# Mutating an antibody Fv against a NUDIX domain-containing protein

The target is a NUDIX domain-containing protein from Bacillota.

Target sequence: MIKAIIIRNEKILLGKRNGTYQGKWCIPCGYVEWGEDVYDAVKRELLEETGLIIEPLDVYTVLSNFHNEEQHTVGIWFMAKEGGGELLVGDDLKEVRFFSFDDLPELAFPTDRVVLKRLKEDKLIC

Starting Fv, numbered sequentially along each chain: VH: QVQLVQSGAEVKKPGSSVKVSCKASGYISIDLRISWVRQAPGQGLEYLGYIRPGMGTTNYNDKFKGRVTITADKSTSTAYMELSSLRSEDTAVYYCARVLYGPGSGPTIVWGQGTMVTVSS VL: DVVMTQSPLSLPVTLGQPASISCRSSQSFSSSDILEYFYWFQQRPGQSPRRLIYKASNRSSGVPDRFSGSGSGTDFTLKISRVEAEDVGVYYCMQNLNRRFTFGQGTKLEIK

In silico complex, binder last:
């Protein structure tokens, strides 16, 4: 699972899920396709699912996802900056919005909550 | 060896349904996107839809909304495309397909071998 | 939904002469990041389609240099500088930006 941290005015972009964990919110994410470089995968997923053209920066953190008992995954959260595009949801998300930490919606994944807490502690979001 | 192996040819009557299977083998994860395309005899390529099993999402071409259902079985690494209320114009070769990436060569599409579905009275 | 419109749909060509196929997209491909999702495919008789051109202008491995792709925005062109007998088949433009394989109608190239 690759994920992109997009921050505007100390708020983070989240997406409301359409598929698994429908109605709950996540840091925009997706899978690396076979043979795909991870930086290209995160660019592709953000364009597909949010309409944003991004530049991936450094990896912020790597965490293990154990919340699905039938499938364990590794999450890679990239810091990223916007380089264009307009917010427009793809098929995996119903809605995209920016949130402050104090106004976080119901989250789909416990690892996203860990990352969001760390972003707050690092003063990247308010 | 990345392969998509489809079920065999079928002959169907109008009004019935067909379910074509597509088994992923080699290093392909069933959780990644699998797309379905058809080609009627002497006609162009036509997108039917996709499933993204790892995300739990599907997309269907509006032309086929209500008639196409795409599913996946992770335990068998198999995707399925079901087309209901068959008509003679649904006679076509049905393909599953997946995007793969190679070092320095950009994305390519791996096609299943195709499944001929003939709809005749 | 994105619509891809090819012209011409039938293209009879004399061996050794140039050929040109146009594709118009209802969606603009003006950024280099978006161009990564624009392709040309060739389908020889009795075969599955093969990728000729990716990212609007990059030739796939093993594709002769007589094939070239160009364009941006909504207008794209596939050119064959000198048609050979092995070029017979149907040519498709395709976009995959929204992951919905969207093909043009196809251009049937035939030798006169």
């Amino acid at each position: 699972m690759i994920k992109a941290i997009i921050i505007r005015n100390e708020k983070i972009l989240l997406g409301k899920r359409n598929g698994t964990y429908q109605g709950k919110w996540c840091i925009p994410c997706g899978y690396v396709e076979w043979g795909e470089d991870v930086y290209d995968a995160v660019k592709r997923e953000l364009l597909e699912e949010t309409g944003l053209i991004i530049e991936p920066l450094d990896v912020y953190t790597v965490l293990s996802n154990f919340h699905n008992e039938e499938q364990h995954t590794v999450g890679i959260w990239f810091m990223a900056k916007e380089g264009g595009g307009e917010l427009l949801v793809g098929d995996d998300l119903k809605e995209v919005r920016f949130f402050s930490f104090d106004d976080l919606p119901e989250l789909a994944f416990p690892t996203d909550r860990v990352v969001l807490k760390r972003l707050k502690e690092d003063k990247l979001i308010c | 060896q990345v392969q998509l192996v489809q079920s065999g040819a079928e002959v169907k009557k109008p009004g019935s349904s067909v379910k074509v299977s597509c088994k992923a083998s080699g290093y392909i994860s069933i959780d990644l996107r699998i797309s379905w395309v058809r080609q009627a005899p002497g006609q162009g390529l036509e997108y039917l839809g996709y499933i993204r099993p790892g995300m739990g999402t599907t997309n269907y071409n509006d032309k086929f909304k209500g008639r196409v259902t795409i599913t996946a079985d992770k335990s068998t690494s198999t995707a399925y495309m079901e087309l209901s209320s068959l008509r003679s114009e649904d006679t076509a070769v049905y393909y599953c397909a997946r995007v793969l990436y190679g070092p320095g060569s950009g994305p390519t599409i791996v096609w299943g071998q195709g499944t001929m579905v003939t709809v005749s009275s | 939904d994105v619509v891809m419109t090819q012209s011409p749909l039938s293209l009879p060509v004399t061996l050794g002469q140039p050929a040109s196929i146009s594709c118009r997209s209802s969606q603009s491909f003006s950024s280099s990041d978006i161009l990564e999702y624009f392709y040309w495919f060739q389908q020889r008789p009795g075969q599955s389609p093969r990728r000729l051109i990716y990212k609007a202008s990059n030739r796939s491995s093993g594709v002769p240099d007589r094939f070239s792709g160009s364009g941006s925005g909504t207008d794209f062109t596939l050119k064959i500088s000198r048609v050979e007998a092995e070029d017979v088949g149907v040519y498709y433009c395709m976009q995959n930006l929204n992951r919905r394989f969207t093909f043009g109608q196809g251009t049937k190239l035939e030798i006169k």

All structures and outcomes here come from computation, with no binding measured.

## Candidate 1: light R99F

With light R99F, predicted association with the target is disfavored relative to the baseline, here the starting design. Light Arg99 in CDR-L3 forms a salt bridge with target Glu48 and rests against target Arg44 despite their shared charge. Phenylalanine cannot keep that bridge, a plausible cause of the loss, though the variant cannot be placed reliably on the target.

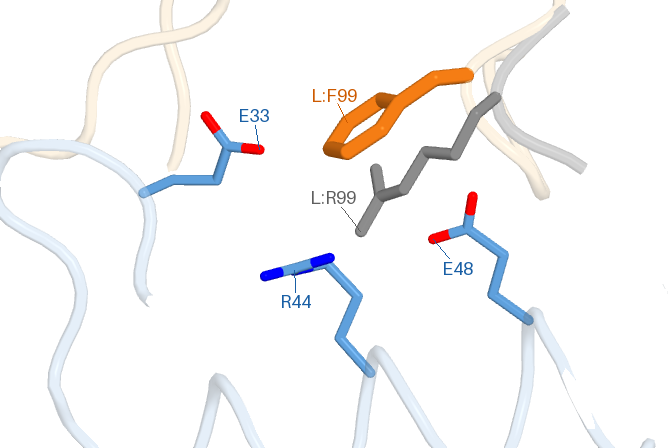
Light R99F near target Glu33, Arg44 and Glu48, with the old side chain gray, the new one orange and target residues blue. In every panel, a dashed line is a polar contact in that particular model; the text counts only contacts that most of the models share.

## Candidate 2: heavy R52M

For the heavy R52M variant, predicted affinity falls far below the baseline. Heavy Arg52 in CDR-H2 pairs with target Glu45 and Asp92. Methionine is also long and flexible, but offers these carboxylates no countercharge. This explanation is an inference, since the variant's binding geometry is uncertain.

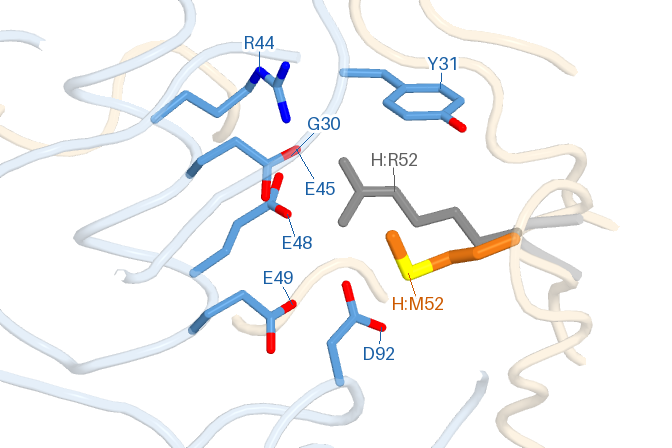
Heavy R52M, overlaid on the baseline pose, near target Arg44, Glu45, Glu49 and Asp92.

## Candidate 3: heavy R33K

Heavy R33K brings a large gain in predicted affinity. Heavy Arg33 in CDR-H1 bridges to target Glu48 but sits close to the positive target Arg44. The lysine does neither and only grazes target Glu33. Meanwhile, light Tyr37 gains packing and a hydrogen bond with target Glu48, and heavy Ile28 meets target Trp34. The smaller cation may ease repulsion and leave the glutamate available to the light chain. Heavy R33K enters the baseline.

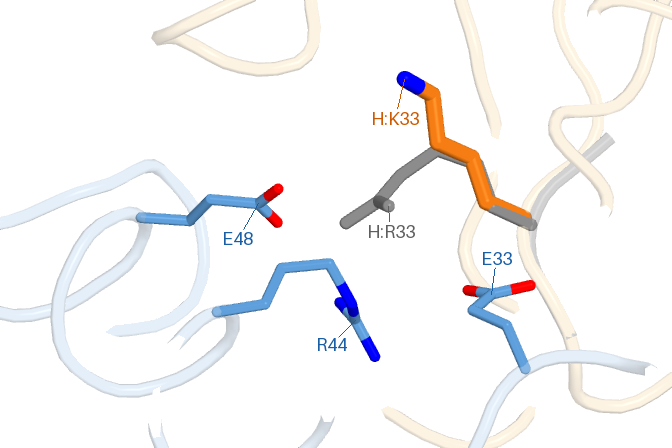
Heavy R33K with target Glu33, Arg44 and Glu48.

## Candidate 4: heavy L100K/light N98R

Versus the baseline, heavy L100K/light N98R is predicted to bind better. In CDR-H3, heavy Lys100 lies against target Trp34, as the leucine does. In CDR-L3, light Asn98 only brushes target Asp91, whereas arginine hydrogen-bonds to the backbone of target Leu47, Glu48, Leu88 and Val89 and presses against target Glu48 and Leu88. Elsewhere, heavy Tyr27 leaves target Trp34, and light Tyr37 releases target Glu48.

Arginine's reach and hydrogen-bond donors suit exposed backbone carbonyls, but neither mutation is tested alone, so the credit belongs to the pair. Both carry forward.

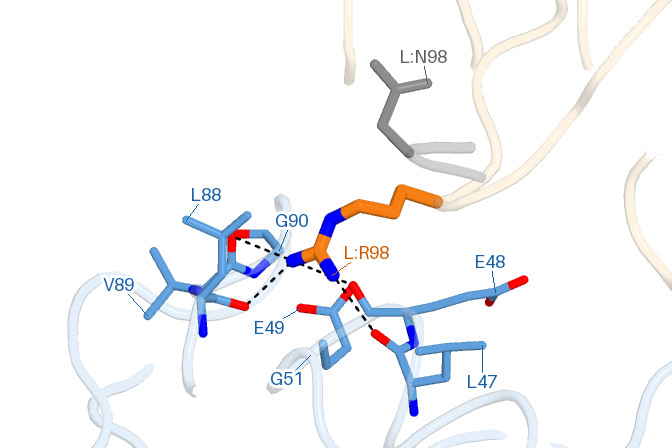
Light N98R with target Leu47, Glu48, Leu88 and Val89.

## Candidate 5: heavy T108N

Following heavy T108N, the modelled complex is about as stable as the baseline. Neither side chain at this CDR-H3 position keeps a lasting contact with the target. Light Tyr37 regains target Glu48 and heavy Leu32 meets target Trp34, without evident benefit. The baseline keeps threonine.

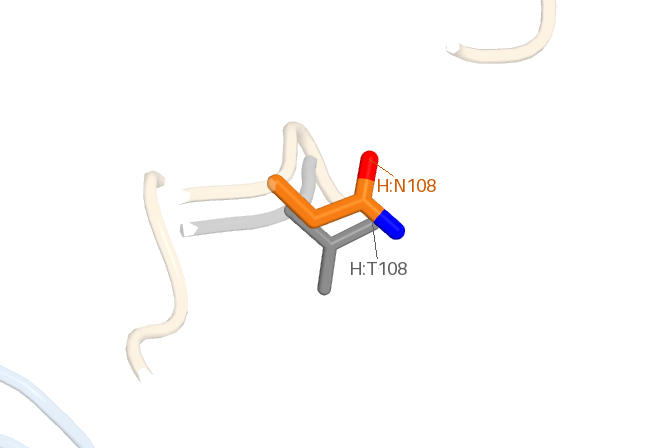
Heavy T108N, with no target residue near enough to draw.

## Candidate 6: heavy R52S

For the binder carrying heavy R52S, computed association is disfavored relative to the baseline. The salt bridges to target Glu45 and Asp92 disappear, and the short serine finds no regular partner. Contacts in CDR-H1 also shift. The penalty is smaller than with methionine, but both neutral replacements suggest that arginine's pairing with acids outweighs its proximity to target Arg44.

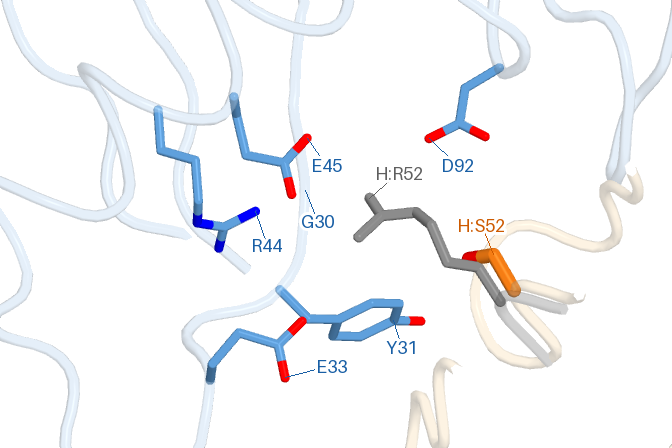
Heavy R52S with target Arg44, Glu45 and Asp92.

## Candidate 7: heavy P53T

For the heavy P53T variant, predicted affinity rises relative to the baseline. Neither proline nor threonine at this CDR-H2 position engages the target consistently, so direct contacts do not explain the gain. In neighboring CDR-H1, heavy Ile30 settles against target Tyr31 and Gln71, while heavy Ile28 leaves target Trp34, heavy Leu32 leaves target Tyr31, and heavy Asp31 loses its hydrogen bond to target Gln71. Removing proline's backbone constraint may let the loops fit differently. Heavy P53T joins the baseline.

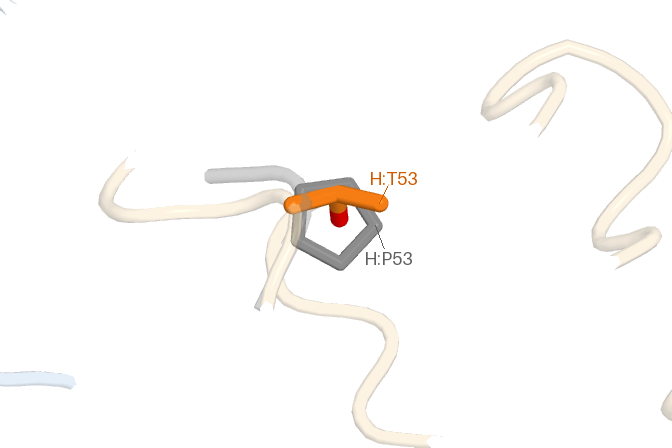
Heavy P53T, with no target residue within drawing range.

## Candidate 8: heavy G102R

Heavy G102R gives a large loss in predicted affinity. Heavy Gly102 in CDR-H3 skims target Gly35, while arginine establishes no persistent contact. Adjacent heavy Tyr101 comes off target Arg44, and backbone hydrogen bonds between CDR-H2 and the target rearrange. Glycine may permit a loop shape or close approach that a bulky side chain prevents.

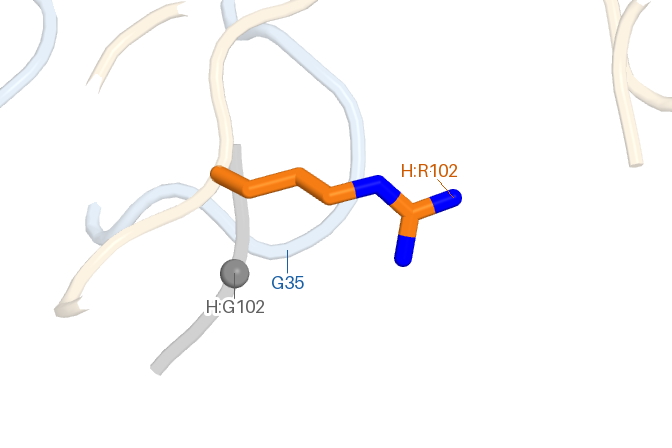
Heavy G102R beside target Gly35.

## Candidate 9: heavy K33E/M55H

Versus the baseline, heavy K33E/M55H is expected to bind far worse. In the current baseline, heavy Lys33 forms a salt bridge with target Glu33. Heavy Met55 in CDR-H2 nestles against target Cys29, Tyr31 and Asp92, with backbone hydrogen bonding to target Thr20.

The variant yields no dependable bound arrangement. Glutamate could repel the lysine's former partner, and a rigid histidine ring could fit poorly where methionine bends into place, but their effects cannot be separated.

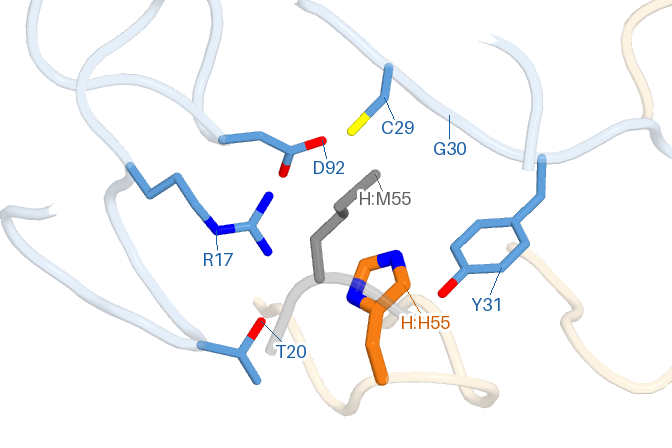
Heavy M55H, overlaid on the baseline pose, near target Thr20, Cys29, Tyr31 and Asp92.

## Candidate 10: heavy Y50S

Following heavy Y50S, the complex is predicted to be less stable. Heavy Tyr50 in CDR-H2 lies against target Asp91 and hydrogen-bonds to it. Serine keeps a hydroxyl but apparently lacks the reach to use it. Light Arg99 also loses its bridge to target Glu45, and a new hydrogen bond from heavy Asn59 to target Asp91 does not make up the difference.

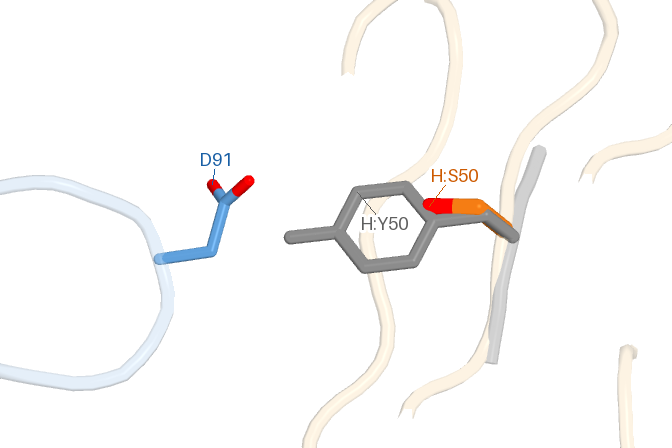
Heavy Y50S beside target Asp91.

## Candidate 11: light Y37M

With light Y37M, modelled association is less favorable than for the baseline. Light Tyr37 in CDR-L1 currently covers Leu47 and Glu48 on a target helix and hydrogen-bonds to the latter. Methionine makes only glancing contact with target Arg44, and the bridge from light Arg99 to target Glu45 disappears. Hydrophobic bulk alone seems a poor substitute for a ring bearing a hydroxyl.

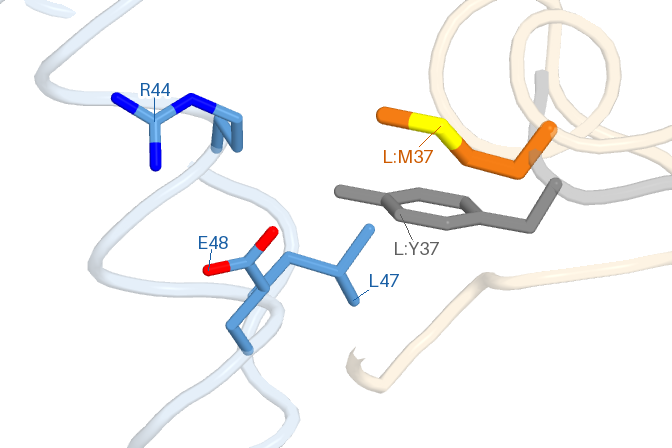
Light Y37M with target Arg44, Leu47 and Glu48.

## Candidate 12: heavy T57A

For the heavy T57A variant, computed affinity falls sharply from the baseline. Heavy Thr57 in CDR-H2 both touches and hydrogen-bonds to target Asp92. Alanine stays in contact but has no hydroxyl, which may leave a partly covered carboxylate short of a donor. Heavy Met55 also separates from target Tyr31, and light Ile34 from target Leu47.

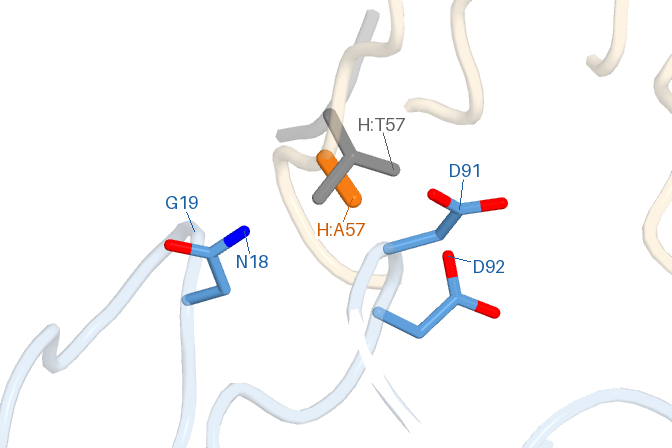
Heavy T57A with target Asn18, Gly19, Asp91 and Asp92.

## Candidate 13: heavy Y50F/R52K

Heavy Y50F/R52K leads to a large loss in predicted affinity. Phenylalanine remains against target Asp91 without the hydrogen bond. Heavy Arg52 now bridges to target Glu45, Glu49 and Asp92, whereas lysine misses target Glu45, which pairs with heavy Lys33 instead. Light Tyr37 also loses its hydrogen bond to target Glu48. Preserving ring and charge appears insufficient, though the cost could come from either mutation or both.

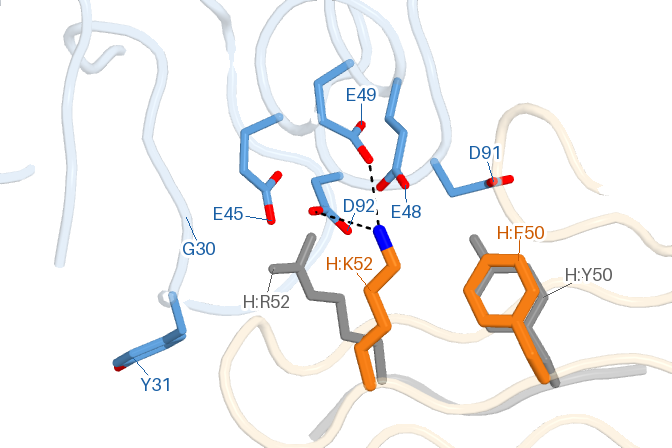
Heavy Y50F/R52K with target Glu45, Glu49, Asp91 and Asp92.

## Candidate 14: light Y37N

Versus the baseline, light Y37N is predicted to bind far worse. Asparagine scarcely reaches target Leu47 and loses tyrosine's hold on target Glu48. It can donate hydrogen bonds but is probably too short here. Together with the methionine result, this suggests that the position needs both a broad surface and a polar tip.

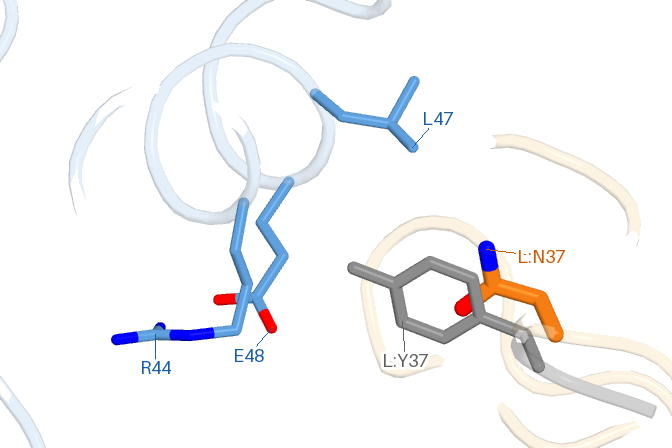
Light Y37N with target Arg44, Leu47 and Glu48.

## Candidate 15: heavy I30V

Following heavy I30V, computed stability of the complex is about unchanged. Heavy Ile30 in CDR-H1 spans target Tyr31 and Gln71, while valine, a carbon smaller, retains only the tyrosine contact. Touching the glutamine seems to add little. The baseline keeps isoleucine.

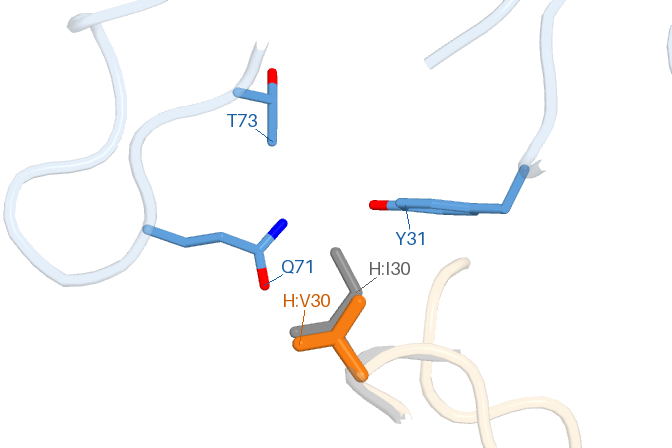
Heavy I30V with target Tyr31, Gln71 and Thr73.

## Candidate 16: heavy I30T

For the binder carrying heavy I30T, predicted association is roughly on par with the baseline. Threonine keeps the contact with target Gln71 and gives up target Tyr31. Elsewhere, heavy Gly54 gains a backbone hydrogen bond with that tyrosine and heavy Met55 meets target Gly30, which may compensate. The position appears tolerant of these beta-branched side chains, and the baseline is unchanged.

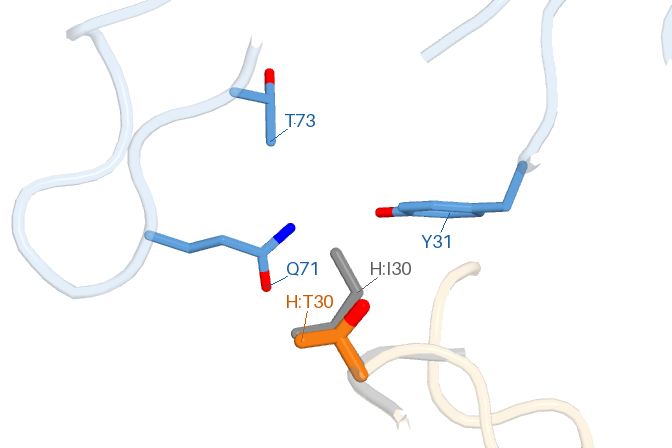
Heavy I30T with target Tyr31, Gln71 and Thr73.

## Overall best: heavy R33K/P53T/L100K with light N98R

The best design is candidate 7, which includes the mutations from candidates 3 and 4. It is predicted to bind far better than the start, and its interface is modelled with confidence.

Final Fv: VH: QVQLVQSGAEVKKPGSSVKVSCKASGYISIDLKISWVRQAPGQGLEYLGYIRTGMGTTNYNDKFKGRVTITADKSTSTAYMELSSLRSEDTAVYYCARVKYGPGSGPTIVWGQGTMVTVSS VL: DVVMTQSPLSLPVTLGQPASISCRSSQSFSSSDILEYFYWFQQRPGQSPRRLIYKASNRSSGVPDRFSGSGSGTDFTLKISRVEAEDVGVYYCMQNLRRRFTFGQGTKLEIK

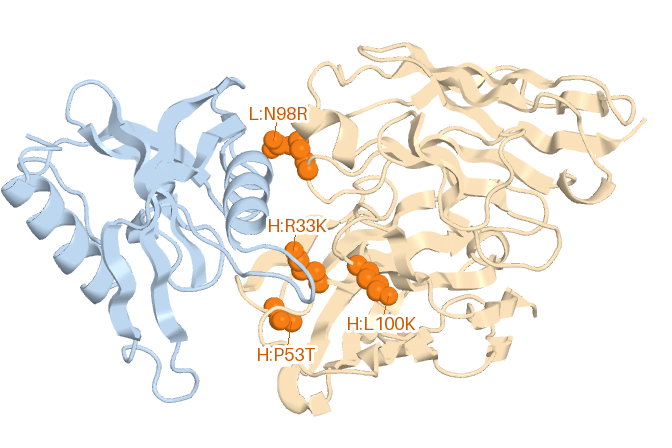
The whole final complex, with the target pale blue, the binder pale orange and side chains that differ from the start as orange spheres.

## What this target wants from a binder

The predictions favor cations and hydroxyls placed against the target's acids. Heavy Arg52 and light Arg99 share target Glu45, Glu49 and Asp92, with light Arg99 also reaching target Glu48. Heavy Tyr50 and Thr57 hydrogen-bond to target Asp91 and Asp92 respectively, and light Tyr37 supplies a ring and hydroxyl for target Leu47 and Glu48. Salt bridges from light Arg100 to target Asp91, light Asp33 to target Lys43 and heavy Arg98 to target Glu33 also appear in the model, though no mutation tests them.

Around this core, the predictions prefer lysine to arginine at heavy 33, threonine to proline at heavy 53, and heavy Lys100 together with light Arg98. Heavy 30 accepts isoleucine, valine or threonine, and heavy 108 accepts threonine or asparagine.

They disfavor neutral replacements for heavy Arg52 or light Arg99, smaller side chains at heavy Tyr50 or light Tyr37, alanine at heavy 57, and the heavy pairs K33E/M55H and Y50F/R52K. Positive charge is not favored everywhere: at heavy 102, where arginine finds no partner, glycine is predicted to bind far better.